Researcher: A histidine set between two glycines stands out in this site on a bacterial DUF1905 domain-containing protein, the target of a helical minibinder.

The target sequence is: MQTFEAVIRDAGHGGAYVEIPAEVLTALGGGARIPVQATFDGVPYRGSVVSMGGCQALGLLKGIRSRLTKSPGDTVTVTVTRDTAERTVEIPPDLAEALDDAGLRAAFERLSYSRRREHVTAVLGAKKPETRTRRIGKTLSLLRDA

The starting binder is: DLIMTKKQYRDLKKLQFQLFLFSQMIDDLLEMRDEEGPSPEIEAELALNRKQYAKLKKLYDALMEEIIAGN

In silico complex, binder last:
């Protein structure tokens, strides 16, 4: 478990986040998306540390900020532990082959569980082979655009 | 290779970060709902974050149209 103090950053449009210190990120094991069990001043939050534009961020929900009566600019005590209970999604062999052939397997694995399940469910739910092929193609297209 | 002003570039990067952050918070909330079941708190957070994501997406699309029109 890692503990640090952070200034609540304004994301605009009612959003807020905290930046994860480099030492904490290293202790969490790194990665583009790290599922965590966190607390903000002891208030629990199950979220993800994400990397974008050189920033390692953990979102701070408005509901939590309201319970704490804190706003951007205030300091919060953060605890984080890597959440090893993240669920997996079994990838159908044809989708897996298509992802590998396109070089998109890593991009698919960076998606959240819910998004991975959504793609797999759409592919498995296709009744006709041509529909299944089209849905696999849509998954590939969306990953290239992300 | 789009040409844009310094202000457009800063605004685009900010919108990209904001869209990414809200998208990840929505995903985390959906995963919590899947594991814990729905609650008024989770539904309220989902509604708020989705509303803000939609607003940001409109701003992003408008900025991209502006940038493309200048090229």
């Amino acid at each position: 478990m890692q503990t640090f103090e952070a200034v609540i950053r304004d994301a605009g449009h009612g959003g807020a986040y905290v930046e994860i210190p480099a030492e904490v990120l290293t202790a969490l094991g790194g990665g583009a998306r790290i599922p965590v069990q966190a607390t903000f001043d002891g208030v629990p939050y199950r979220g993800s540390v994400v990397s974008m534009g050189g920033c390692q961020a953990l979102g701070l929900l408005k509901g939590i900020r309201s319970r704490l009566t804190k706003s951007p600019g205030d300091t919060v005590t953060v605890t984080v532990t890597r959440d090893t209970a993240e669920r997996t999604v079994e990838i159908p062999p044809d989708l897996a082959e298509a992802l590998d052939d396109a070089g998109l397997r890593a991009a698919f694995e960076r998606l959240s569980y819910s998004r991975r399940r959504e793609h797999v469910t759409a592919v498995l739910g296709a009744k006709k082979p041509e529909t299944r092929t089209r849905r696999i193609g849509k998954t590939l297209s969306l990953l290239r655009d992300a | 290779d789009l040409i844009m002003t310094k202000k457009q570039y800063r605004d685009l990067k900010k919108l990209q970060f904001q869209l990414f952050l809200f998208s990840q918070m929505i995903d985390d909330l959906l995963e919590m709902r899947d594991e814990e079941g729905p609650s008024p708190e989770i539904e309220a957070e989902l509604a708020l974050n989705r509303k803000q994501y939609a607003k940001l997406k409109k701003l992003y699309d408008a900025l991209m149209e502006e940038i493309i029109a200048g090229n």

How do they fit together?

Modeller: The binder's first helix runs from the target's Met52 and His13 to an arginine-rich patch around Tyr113. Its second helix meets target His13 and Leu61 to Gly63. Every structure and binding outcome here is computed, not measured. Each round changes the best design so far, which we call the reference.

Researcher: Does E45L+L59I favour or disfavour binding?

Modeller: It strongly disfavours predicted binding. In the second helix, binder Glu45 rests against target Leu61 and hydrogen-bonds to the Gly63 backbone, while binder Leu59 only grazes target His13. A leucine side chain cannot make that bond, which may matter, but the variant has no reliable placement to inspect.

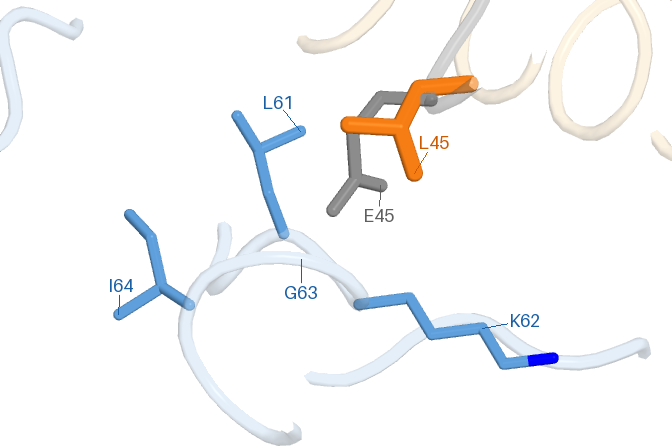
E45L beside target Leu61 to Ile64, with the old side chain gray, the new one orange and target residues blue. Only one of the repeated predictions is pictured each time, with dashes for its possible hydrogen bonds; the text goes by what most predictions agree on, which may be fewer bonds.

Researcher: Would I regret ordering M25T+L30S?

Modeller: Not really; predicted binding is about unchanged. In the first helix, Met25 lies against target Gly59 and Leu61, whereas the shorter threonine hardly reaches the surface. Binder position 30 skims target Ser114 either way. Binder Glu31 gains contact with that serine, perhaps compensating. The start remains the reference.

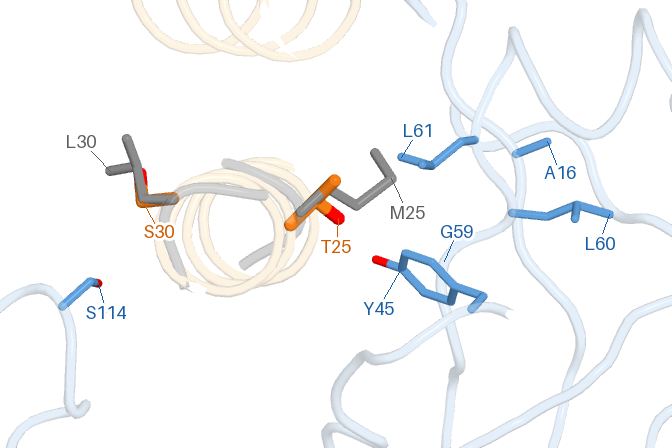
M25T+L30S with target Tyr45, Gly59, Leu61 and Ser114.

Researcher: Does D27Y+E45F improve on the reference?

Modeller: No, predicted binding declines sharply. Binder Asp27 forms a salt bridge with target Arg115 and a hydrogen bond with Ser112. Both changes replace a bonded carboxylate with a bulky ring, so either could be responsible, and the resulting complex is too uncertain to read.

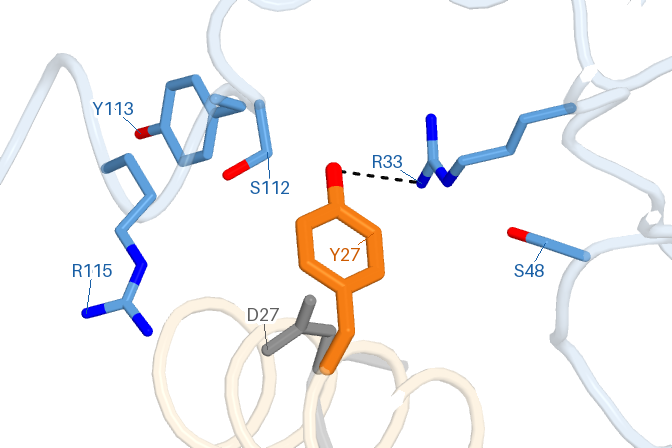
D27Y with target Arg33, Ser112 and Arg115.

Researcher: Which way does E31D+L56M move binding?

Modeller: It favours predicted binding and becomes the reference. Binder Glu31 hydrogen-bonds to the backbone of target Tyr113. The shorter aspartate still touches that tyrosine, bonds to target Ser114 and forms a salt bridge with Arg87. Binder Met56 meets target His13 as leucine does, while binder Met25 loses target Leu61. The richer polar network may explain the gain, though neither change is isolated.

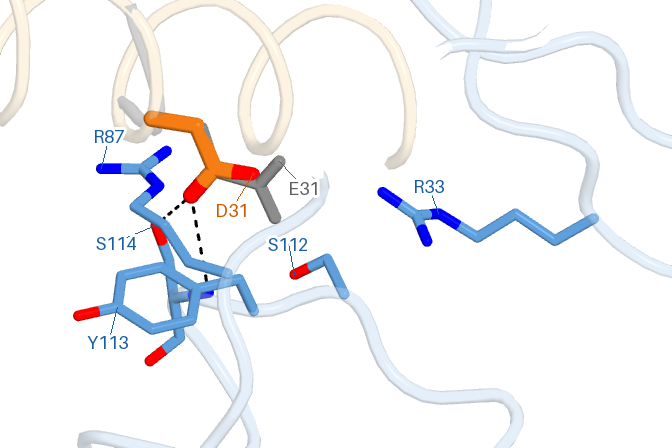
E31D with target Arg87, Tyr113 and Ser114.

Researcher: Is F20Y+M32I an order I'd regret?

Modeller: Not really; computed binding holds level, so the reference stays. Either ring at binder position 20 covers target Val50 and Met52, and the hydroxyl adds no bond. Binder residue 32 shifts from target Tyr45 to Arg46, and binder Asp34 gains a salt bridge with target Arg87, without net benefit.

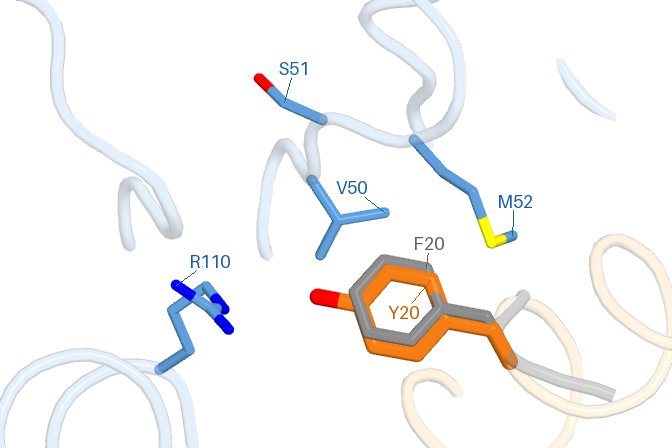
F20Y with target Val50, Ser51 and Met52.

Researcher: Compared with the reference, does Q16K+M56V bind better?

Modeller: Yes, predicted binding improves, and both changes carry forward. Binder position 16 only brushes target Met52 before and after, and valine keeps methionine's contact with target His13. Elsewhere, binder Met25 gains target Leu60 and Leu61, while binder Gln24 loses a hydrogen bond to target Arg33. The helices may settle more snugly, but the changed residues' own contacts don't explain the gain.

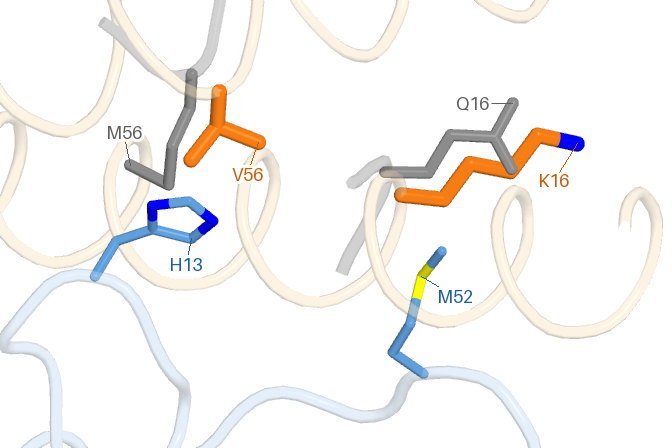
Q16K+M56V with target His13 and Met52.

Researcher: Does F17Y+E45L help or hinder?

Modeller: It greatly hinders predicted binding. Binder Phe17 sits among target Tyr17, Met52, Cys55 and Ala57, a largely nonpolar patch that may not suit a hydroxyl. Leucine again removes binder Glu45's hydrogen-bonding group. With no dependable model of the new complex, both explanations remain inferences.

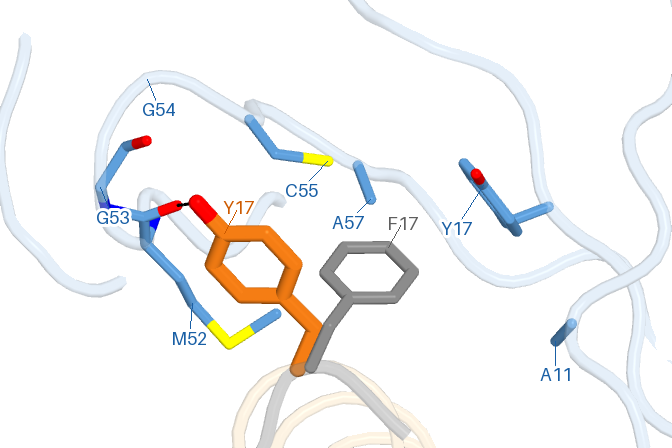
F17Y with target Tyr17, Met52, Cys55 and Ala57.

Researcher: Would I be sorry to order F17V+Y53F?

Modeller: Probably; predicted binding gets worse. Of binder Phe17's target partners, the small valine retains only Met52. Binder position 53 has no consistent target contact with either ring, so lost packing at 17 is the likelier cause, despite a new hydrogen bond from binder Gln18 to target His13.

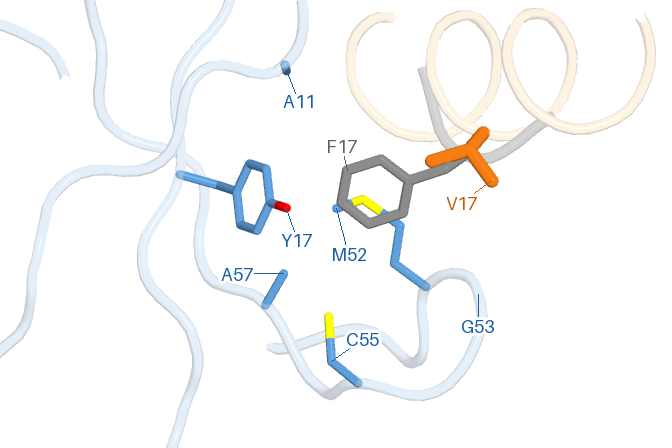
F17V with target Tyr17, Met52, Cys55 and Ala57.

Researcher: Is L21F+E45D an improvement on the reference?

Modeller: No, predicted binding is on a par, and neither change is kept. Binder Leu21 touches target Tyr17, and phenylalanine extends that to Ala11, Gly15, Ala16 and Met52. Binder Asp45 preserves the contact with target Leu61 and the Gly63 backbone bond. The extra packing brings no net gain, so either both changes are neutral or they offset each other.

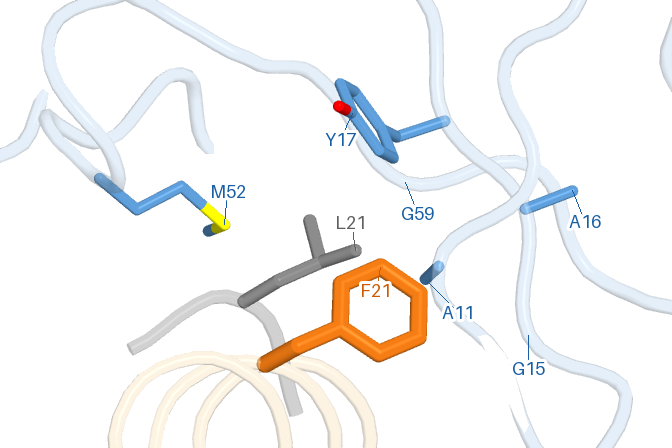
L21F with target Ala11, Gly15, Ala16, Tyr17 and Met52.

Researcher: What does M25L+D28W do to binding?

Modeller: It heavily disfavours binding in the prediction. Binder Asp28 forms a salt bridge with target Arg33 and hydrogen-bonds to both backbone and side chain of Ser48. Tryptophan abandons these to lie against target Tyr45, Arg46, Leu61 and Ile64. Binder Leu25 keeps methionine's partners and adds target Tyr45, which points to the lost polar network as the likely cost.

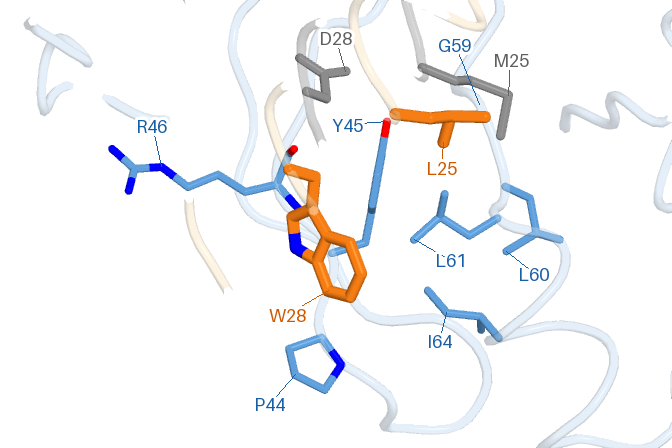
M25L+D28W with target Tyr45, Arg46, Leu61 and Ile64.

Researcher: Would ordering D31N+Q52E be cause for regret?

Modeller: Probably; binding is expected to weaken. In this reference, binder Asp31 bonds to the backbones of target Tyr113 and Ser114. Neutral asparagine bonds to target Glu86 instead, and binder Glu35 loses its salt bridge with target Arg87. Binder position 52 stays against target His13, so losing the carboxylate at 31 seems the more plausible cause.

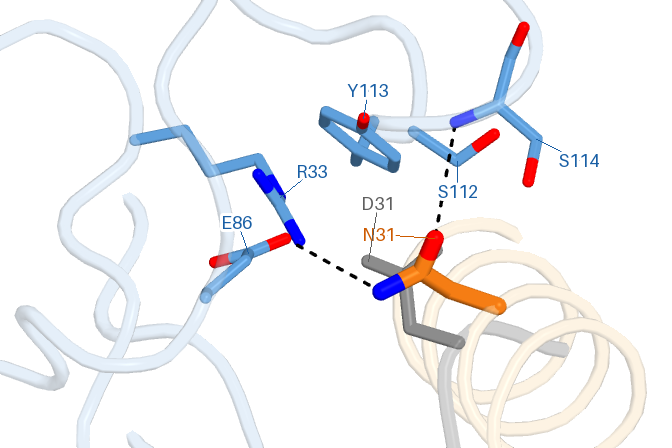
D31N with target Glu86, Tyr113 and Ser114.

Researcher: Does F17Y+E45S bind better than the reference?

Modeller: No, modelled binding falls steeply. The binder's new tyrosine touches target Met52 and Gly53 but gives up Tyr17, Cys55 and Ala57. Binder Ser45 still meets target Leu61 but lacks the Gly63 bond, perhaps being too short. Binder Phe20 also loses target Met52, so the damage may be shared.

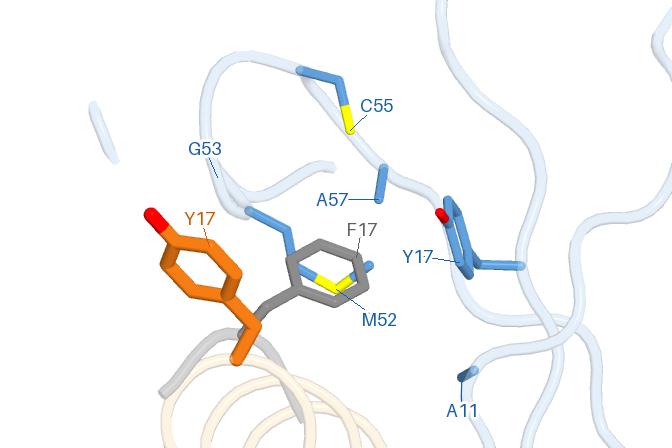
F17Y with target Tyr17, Met52 and Gly53.

Researcher: Is L21F+L48F favourable or unfavourable?

Modeller: It is favourable for predicted binding and becomes the reference. Binder Phe21 again spreads beyond target Tyr17 to Ala11, Gly15, Ala16 and Met52. Binder Phe48 keeps leucine's contact with target Lys62 and adds Gly14. Glycines and alanines leave backbone exposed, which plausibly suits flat rings. Since L21F gives no gain alongside E45D, its companion seems to matter, but the credit cannot be divided.

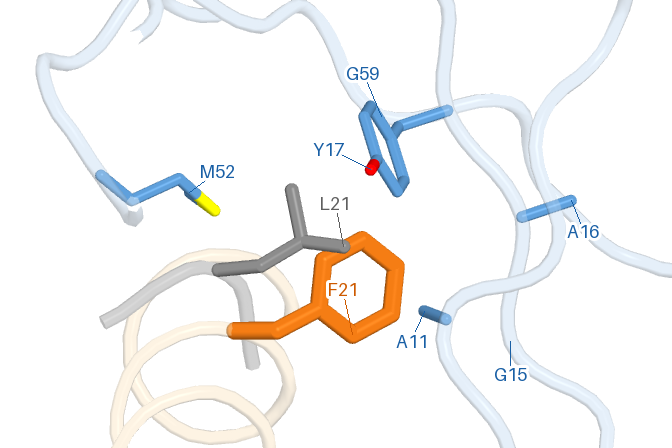
L21F with target Ala11, Gly15, Ala16, Tyr17 and Met52.

Researcher: Might I regret F22N+D27P?

Modeller: Probably; predicted binding is far worse. Binder Phe22 covers target His13 and Gly15, whereas asparagine finds no stable partner. Proline at 27 removes the salt bridge to target Arg115 and, lacking a backbone amide hydrogen, may distort the first helix. Binder Gln18 also loses its bond to target Ala11.

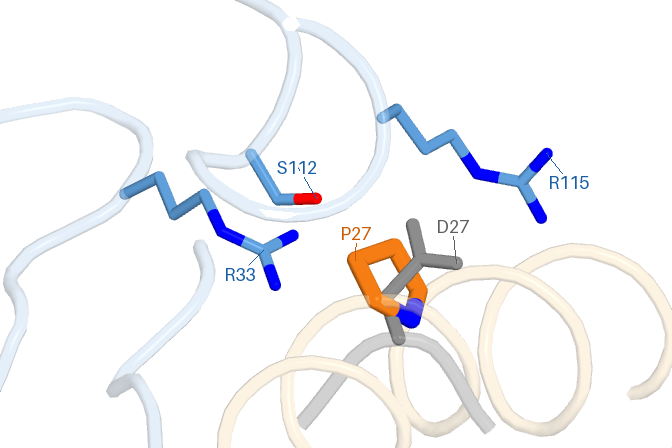
D27P with target Arg33, Ser112 and Arg115.

Researcher: Against the reference, does Q18N+M32L improve binding?

Modeller: No, computed binding is comparable, and the reference stands. Binder Asn18 keeps glutamine's bond to the target Ala11 backbone and touches His13 instead of bonding to it. Binder residue 32 leaves target Tyr45 and scarcely reaches Arg46, while binder Glu35 loses its bridge to target Arg87. Those lost contacts appear dispensable here.

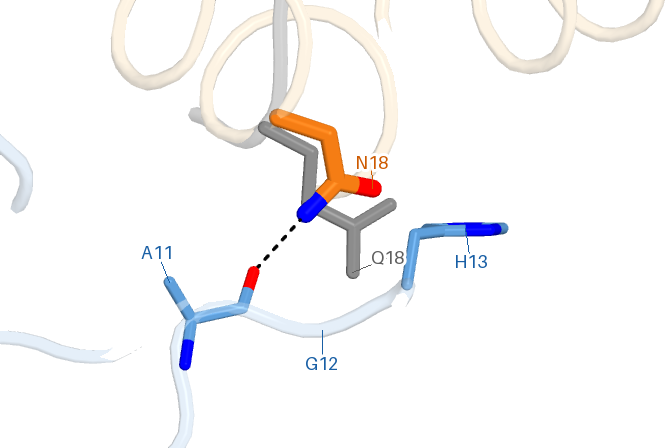
Q18N with target Ala11, Gly12 and His13.

Researcher: Does F22Y+E45Q work for or against binding?

Modeller: Against it, by the prediction. Binder Tyr22 keeps the ring's packing and adds hydrogen bonds to the backbones of target Gly12, His13 and Gly15. Binder Gln45 switches its backbone bond from target Gly63 to Lys62. Losing the charge may outweigh the new bonds, or burying the hydroxyl may carry its own cost.

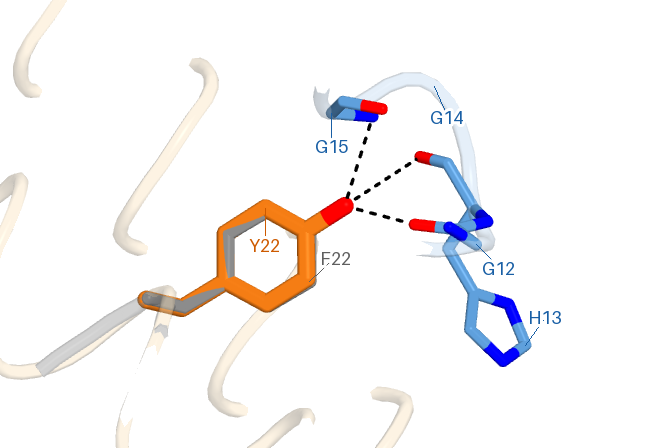
F22Y with target Gly12, His13, Gly14 and Gly15.

Researcher: Does D31E+F48D outdo the reference?

Modeller: No, predicted binding is much the same. Binder Glu31 retains the backbone bonds to target Tyr113 and Ser114 but loses the bond to the serine's side chain. Binder Asp48 trades ring packing on target Gly14 and Lys62 for a salt bridge with that lysine, which apparently accepts either kind of partner.

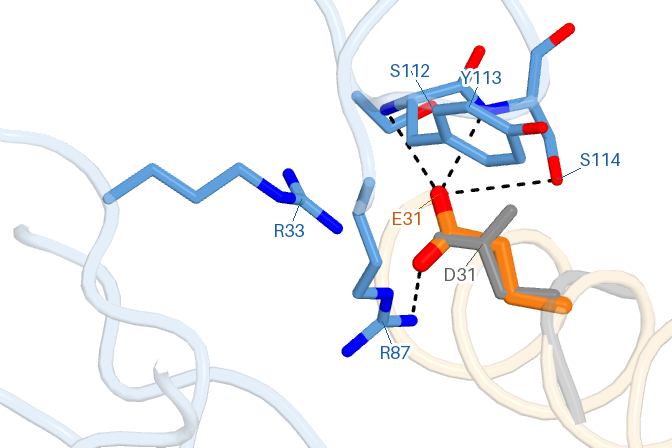
D31E with target Arg87, Tyr113 and Ser114.

Researcher: Which design is best overall?

Modeller: The one carrying Q16K+L21F+E31D+L48F+L56V relative to the start. Its predicted binding is far better than the starting binder's, and its interface is modelled with confidence.

Its sequence is: DLIMTKKQYRDLKKLKFQLFFFSQMIDDLLDMRDEEGPSPEIEAELAFNRKQYAKVKKLYDALMEEIIAGN

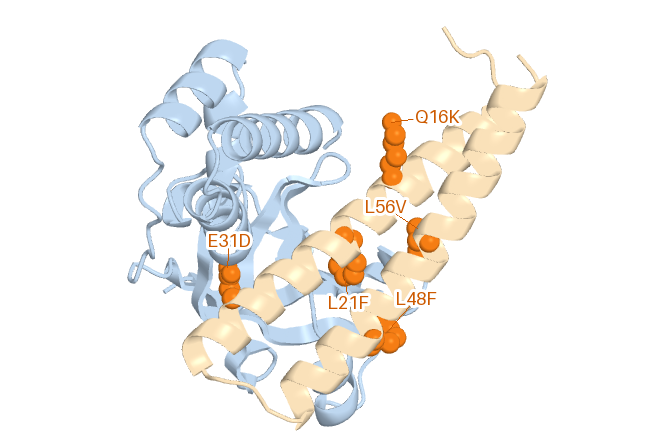
The whole final complex, with the target pale blue, the binder pale orange and side chains that differ from the start as orange spheres.

Researcher: What does this target want from a binder?

Modeller: The predictions favour a first helix with an aromatic stretch followed by an acidic one, though the changes come in pairs, so individual preferences are inferred. Phenylalanines at binder positions 17, 21 and 22 cover target Tyr17, Met52 and the glycine-rich His13 loop. Aspartates follow: 27 for target Arg115, 28 for Arg33 and Ser48, and 31 for the Tyr113 and Ser114 backbones, which glutamate can also reach.

On the second helix, they favour a carboxylate at binder position 45, facing the backbone of target Gly63 near the start of a helix, where negative charge is generally welcome. Aspartate is tolerated alongside L21F, whereas every variant with an uncharged residue there fares worse. The best design also has Phe48 against target Lys62 and Val56 against target His13, although binder positions 18, 20, 25, 30, 32 and 48 all show some latitude.

The predictions argue against shrinking or hydroxylating binder Phe17, replacing the acids at 27, 28, 31 and 45 with uncharged residues, or putting proline in the middle of the first helix. Extra contacts alone are a poor guide, especially when they come at the expense of a well-placed carboxylate.